The target was a flavin reductase family protein from Corynebacterium tapiri.

Target sequence: MRRKLTVPTIADVYRAIPTPITAVAARVGEQDIAMVLSSFVALSDDPALVGISVKRGSSTWPLLREATSLGINILTGGHSGLIDSYSLPSHERLVGSTYRADAGAIIIADAPTSLVCHIEREIEMGDHIFVVLAVDNVLHDPKIGRPIVHHQRRVTELMEYQI

Starting nanobody, numbered sequentially along the chain: QVQLQESGGGLVQAGGSLRLSCAASGRVTNIYRMGWYRQAPGKERELVATIYNVGSARYADSVRGRFTIARDNAKNTVYLQMNSLNPEDTAVYYCNAVIITLSRAKSYDYWGQGTQVTVSS

Backbone model:
Amino acid sequence: MRRKLTVPTIADVYRAIPTPITAVAARVGEQDIAMVLSSFVALSDDPALVGISVKRGSSTWPLLREATSLGINILTGGHSGLIDSYSLPSHERLVGSTYRADAGAIIIADAPTSLVCHIEREIEMGDHIFVVLAVDNVLHDPKIGRPIVHHQRRVTELMEYQI
Amino acid sequence: QVQLQESGGGLVQAGGSLRLSCAASGRVTNIYRMGWYRQAPGKERELVATIYNVGSARYADSVRGRFTIARDNAKNTVYLQMNSLNPEDTAVYYCNAVIITLSRAKSYDYWGQGTQVTVSS
Repeated sequence: MRRKLTVPTIADVYRAIPTPITAVAARVGEQDIAMVLSSFVALSDDPALVGISVKRGSSTWPLLREATSLGINILTGGHSGLIDSYSLPSHERLVGSTYRADAGAIIIADAPTSLVCHIEREIEMGDHIFVVLAVDNVLHDPKIGRPIVHHQRRVTELMEYQI
Repeated sequence: QVQLQESGGGLVQAGGSLRLSCAASGRVTNIYRMGWYRQAPGKERELVATIYNVGSARYADSVRGRFTIARDNAKNTVYLQMNSLNPEDTAVYYCNAVIITLSRAKSYDYWGQGTQVTVSS
């Protein structure tokens, strides 16, 4: 058998790095808009800052960036319907989810962590925009579900670390 | 349940200052945000200022630069320092506390009884 793939692409290498799965969601005008991302990163404790990376060609980000406040929701396996909604229009992705808006930011039910944020700045980074967000509110309950991660084009739950 | 008790209202001359306090009691460990609203006669209740659990504050445009909201987590108390008061600030001021639970994304609002602020010309 001859080996066909000898050198991984940069994209192949990135897929090997596990990332959290989040929903960035907001009420914009009369529509509830959501985007599922695997690019969340904590940046600073004081001031409280987080980051997300968004493709420049995203059809959803131009809508979300108009929100005065954004919810960033850490997802679990219980959110599979939302995660699988990527083919729907961005204003239809939250159908079937339980959630609420607070000053425009959407907090999704049964996420173990939700951050209410506003955009601090957007920085062009190659084929992506890196968005720095200031955190205004935090909801966290470690008893709610286990977070899921994106790894190798798969969604998986975290396993207990053996001691 | 959260109970809210306002104090510090009263009569003050235009240009003067007042400091409102709102003490929260009961189930206070997970208050998501606290704030002040006001209602003048014949008008709808409007947001004055809110403070989030991370310490960020937001203000109505009409009070920005004159009012300051602060939160003392050790005392479960929120304060509204009101400076450069004018007659348009006359209203009943209500304290609000919001708890949001992640389970089912439920929101619970709690309100104080209100405290009268009257600014004479």

Every structure and binding outcome described here was computed, and none was measured.

The first step was Y32F+L102N. In the nanobody's CDR1, Y32 hydrogen-bonded to target D102 and N137 and lay against V116 and L139. In CDR3, L102 paired its backbone with that of target D110 and touched P112, L139, H140 and D141. The variant's predicted affinity increased, and it became the parent. F32 rested against target I107, N137 and L139, while N102 kept the backbone pairing and added hydrogen bonds to the backbone of target A111 and P112. An amide plausibly suited that loop's polar backbone, although neither mutation was tested alone.

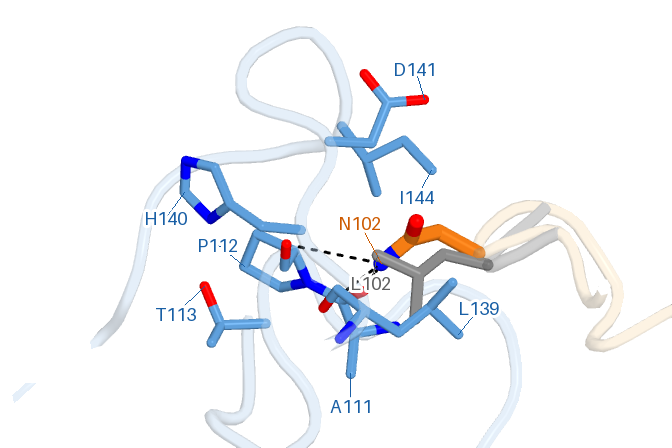
Binder L102N near target A111, P112 and D141, with the old side chain gray, the new one orange and target residues blue. Each close-up shows one of several predicted models, with close polar atoms joined by dashes; a bond that most other predictions lack is treated as absent in the text.

S56H replaced a CDR2 serine that hydrogen-bonded to target D136. It probably made no difference to modelled binding, and the parent stayed. H56 also bonded to D136, but binder N53 lost hydrogen bonds to target N137 and V138.

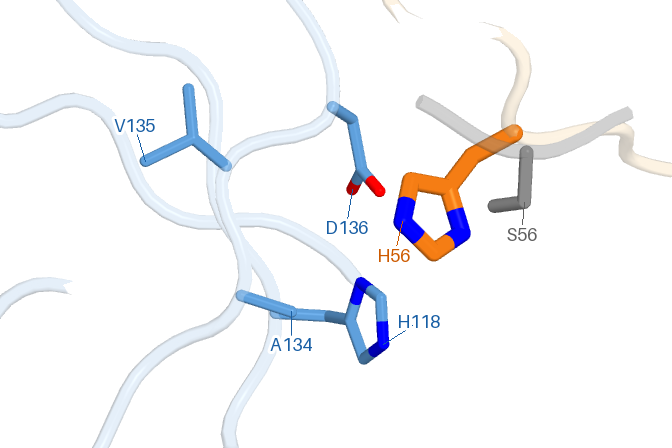
Binder S56H beside target V135 and D136.

N102V changed the asparagine that bonded to the backbone of target A111 and P112. It tended to leave predicted binding alone and was not kept. Valine lost those bonds but retained the backbone pairing with target D110 and the contacts with L139, D141 and I144, so the side-chain bonds appeared dispensable.

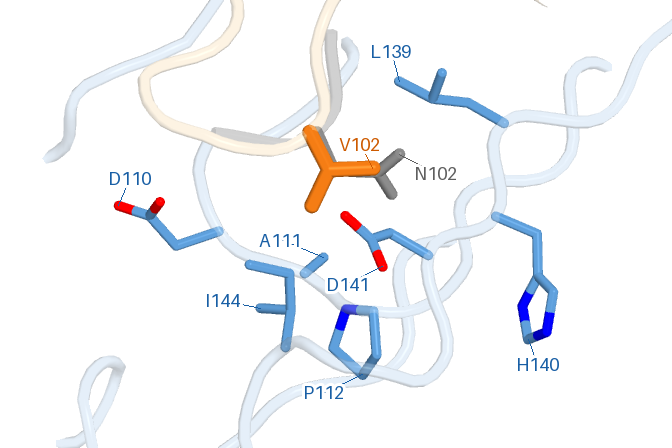
Binder N102V among target D110, A111, P112 and L139.

F32R substituted the ring lying against target I107, N137 and L139. Predicted affinity decreased sharply, and the mutation was dropped. The variant could not be placed reliably on the target, perhaps because a charged side chain was a poor match for this largely hydrophobic patch.

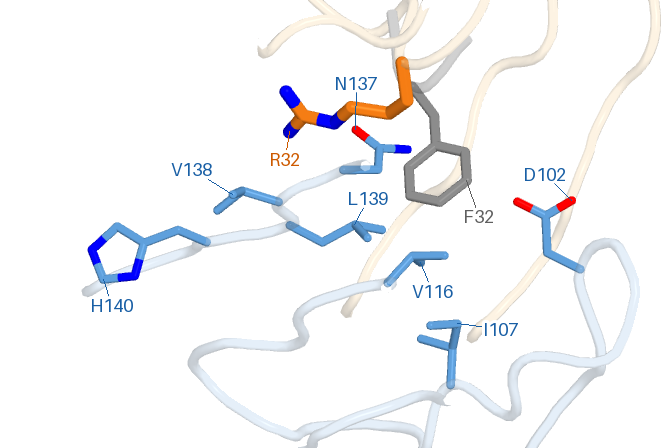
Binder F32R with target I107, V116, N137 and L139.

Y52V+I100Q altered two loops. CDR2 Y52 rested on target D136 and N137, and CDR3 I100 on target D102, I107 and L139. The pair was predicted to impair binding severely and was discarded. No dependable model of the complex emerged. A polar glutamine may have disrupted hydrophobic packing, but its effect could not be separated from the valine's.

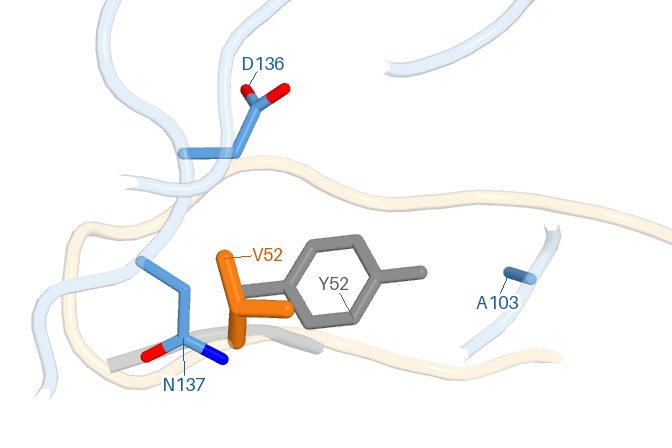
Binder Y52V, laid onto the parent's pose, near target D136 and N137.

Y52F+R104T removed the hydroxyl from that same tyrosine and replaced a CDR3 arginine that had a backbone hydrogen bond with target D110. Together they tended to leave computed binding unchanged, and the parent stayed. F52 touched target D136 and N137 as tyrosine had, while T104 only grazed T98 and A109. Binder A105 gained contact with target I107, and binder V54 lost its backbone pairing with D136. Neither the hydroxyl nor the arginine seemed essential.

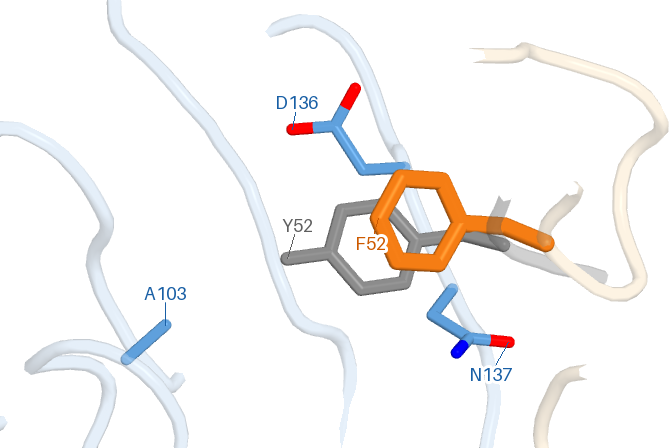
Binder Y52F beside target A103, D136 and N137.

I100L moved the branch point of the side chain touching target D102, I107 and L139. The variant's predicted affinity decreased, so isoleucine was retained. Leucine still reached I107 and L139 but no longer touched target D102, suggesting that shape mattered here as well as hydrophobicity.

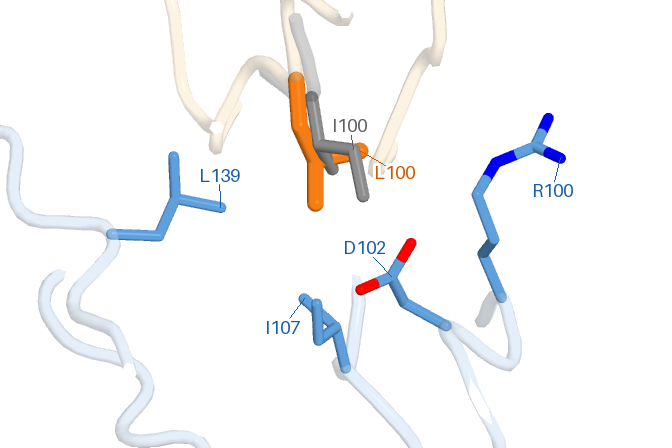
Binder I100L with target R100, D102, I107 and L139.

Y52G removed the whole side chain that lay on target D136 and N137. It probably improved binding, according to the prediction, and became the new parent. G52 scarcely reached either residue, and binder N53 lost its hydrogen bonds to N137. The contacts did not explain the gain, though losing the ring may have relieved crowding.

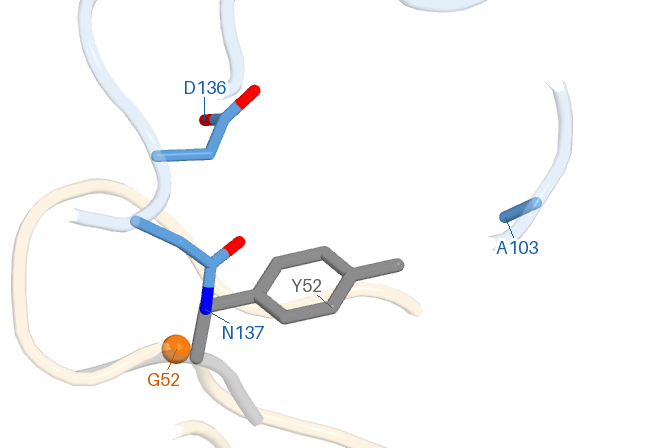
Binder Y52G near target A103, D136 and N137.

S107Q lengthened a CDR3 residue that touched target R100. It had little effect on predicted binding and was not carried forward. Q107 gained a hydrogen bond to R100, possibly offset by losses elsewhere: binder F32 left target I107, binder I100 left target D102, and binder R58 lost a salt bridge with target D136.

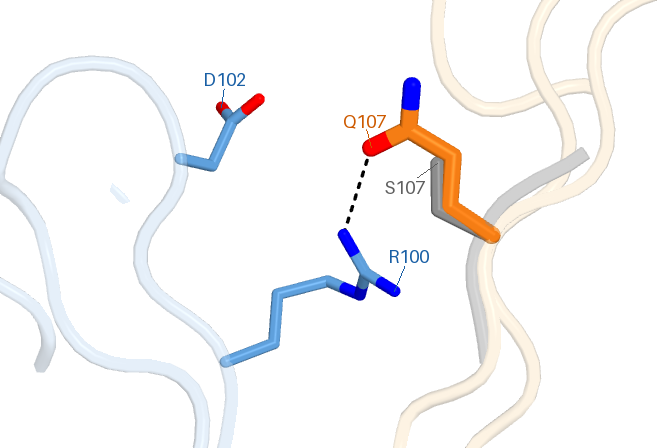
Binder S107Q beside target R100 and D102.

S103A trimmed a CDR3 serine that only brushed target D110 and I144. Predicted affinity was maintained, and the parent stayed. Alanine made the same marginal contacts, so the hydroxyl apparently contributed little.

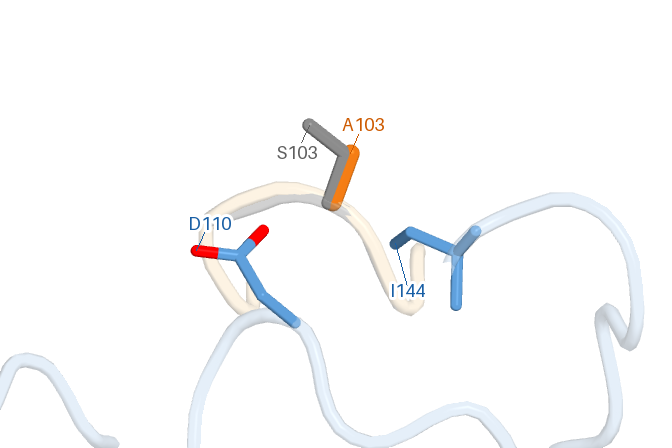
Binder S103A near target D110 and I144.

G52H put an imidazole where glycine had made only faint contact with target D136 and N137. It was expected to impair binding greatly and was rejected. H52 hydrogen-bonded to N137, but binder R58 lost its salt bridge with D136, and binder N102 lost contact with target I144. A ring at this position again seemed to cost more than its contacts returned.

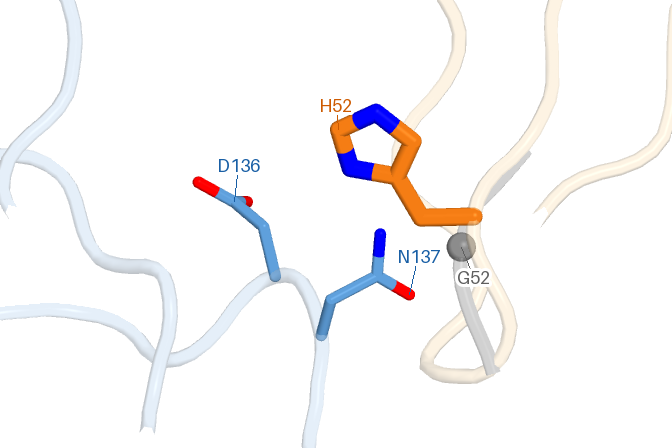
Binder G52H beside target D136 and N137.

F32S+N53Q changed the phenylalanine that lay against target I107, V116, N137 and L139, along with the CDR2 asparagine bonded to the backbone of target V138. The pair worsened modelled binding by a wide margin and was dropped. S32 hardly reached N137 and L139, whereas Q53 kept the V138 bond and added a backbone bond to N137. Binder V54 also lost contact with V138. Loss of the aromatic packing was a likely cause, though the step did not isolate it.

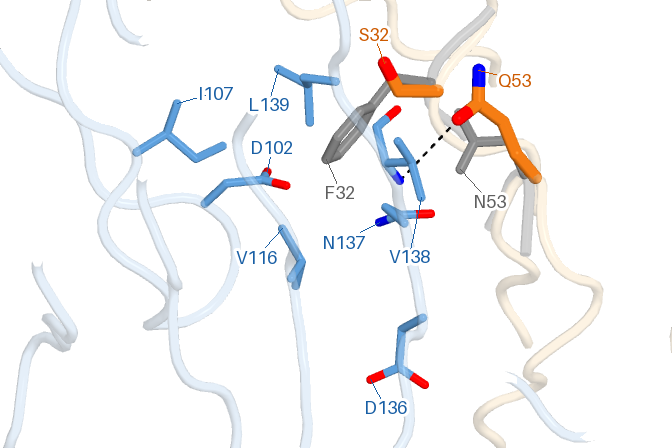
Binder F32S+N53Q with target I107, V116, N137, V138 and L139.

N53T put a branched side chain in place of the same asparagine, the partner of the target V138 backbone. Predicted affinity decreased, and asparagine stayed. T53 kept that bond and gained a backbone bond to target N137, but binder F32 lost its own bond to N137, V54 its contact with V138, and R58 its salt bridge with D136. Branching close to the backbone may have unsettled the neighbouring residues.

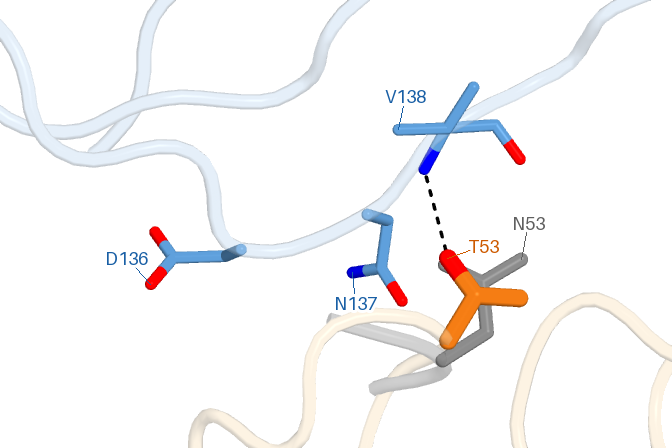
Binder N53T near target D136, N137 and V138.

G52S added a small polar side chain at the glycine that skimmed target D136 and N137. It probably improved modelled binding, and the variant became the parent. S52 hydrogen-bonded to the D136 backbone and lay against N137, while binder N53 regained a bond to N137. Some packing on target D102, V116 and V135 was lost. Serine seemed to supply a useful hydrogen bond without the bulk of a ring.

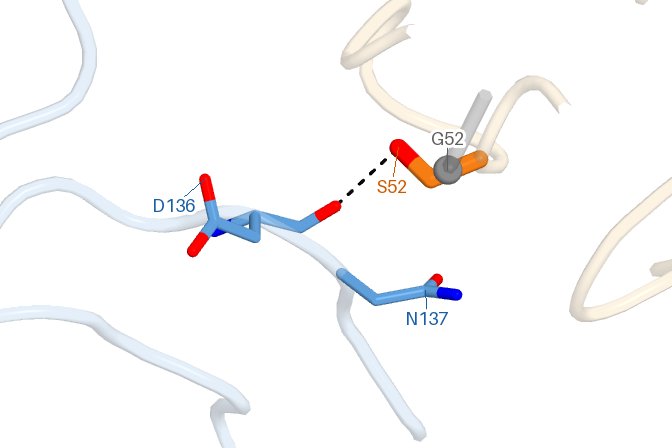
Binder G52S beside target D136 and N137.

S103I enlarged the serine at the fringe of target D110 and I144. It tended to leave predicted binding where it was and was not adopted. I103 settled against I144, while binder A105 lost contact with target Y99. As with alanine, the position appeared tolerant.

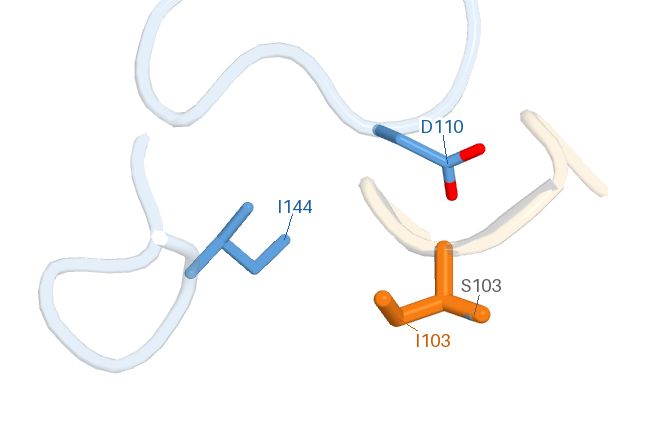
Binder S103I near target D110 and I144.

V54K+N102Q replaced a CDR2 valine resting on target D136 and V138, and lengthened the asparagine bonded to the backbone of target D110, A111 and P112. Predicted affinity fell steeply, and the parent stayed. The complex was too uncertain for its contacts to be read. Either longer side chain might have fitted poorly.

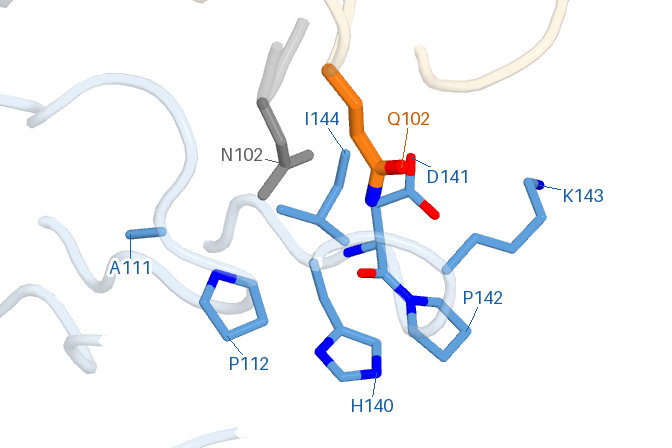
Binder N102Q, laid onto the parent's pose, near target A111, P112, D141 and I144.

R33A truncated the CDR1 arginine that formed a salt bridge with target D102. It was predicted to impair binding and was not kept. A33 made only glancing contact with target N137, so the missing charge pair was the likely reason.

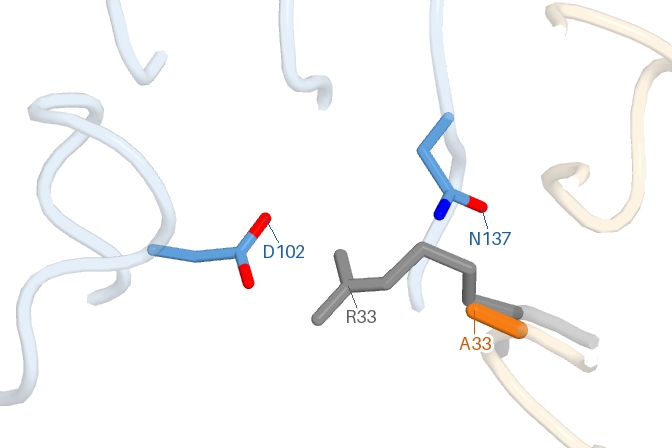
Binder R33A with target D102 and N137.

The best design carried Y32F+Y52S+L102N. It was predicted to bind far better than the starting nanobody, with moderate confidence in the modelled interface.

Final sequence: QVQLQESGGGLVQAGGSLRLSCAASGRVTNIFRMGWYRQAPGKERELVATISNVGSARYADSVRGRFTIARDNAKNTVYLQMNSLNPEDTAVYYCNAVIITNSRAKSYDYWGQGTQVTVSS

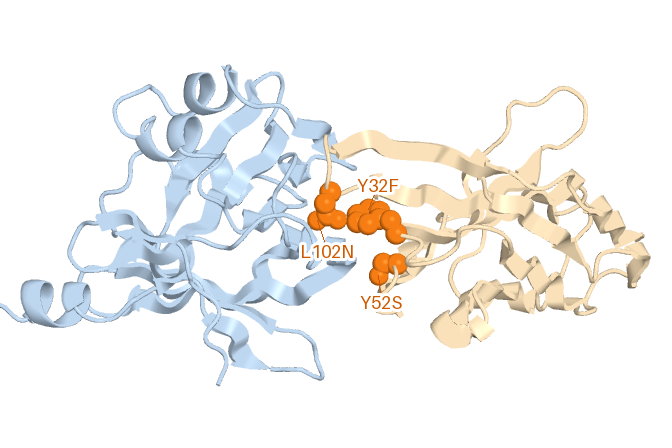
The whole final complex, with the target pale blue, the binder pale orange and the side chains that differ from the start as orange spheres.

The predictions favored a binder that covered the target's hydrophobic patch around I107 and L139 and made polar contacts around it. That meant an aromatic ring at binder position 32, isoleucine over leucine at 100, and arginine at 33 to pair with target D102. Along the target strand from D136 to V138, they favored a small residue at binder position 52, serine most of all, and asparagine over threonine at 53, with binder V54 and S56 lying against D136. In CDR3, position 102 paired with the backbone of target D110 and accepted asparagine or valine.

Binder positions 56, 103, 104 and 107 tolerated the mutations tried without gaining from them. The predictions disfavored arginine at 32, rings at 52 and loss of the R33 salt bridge, as well as the pairs Y52V+I100Q, F32S+N53Q and V54K+N102Q. An added hydrogen bond was no guarantee of better predicted binding, particularly when neighbouring contacts were lost.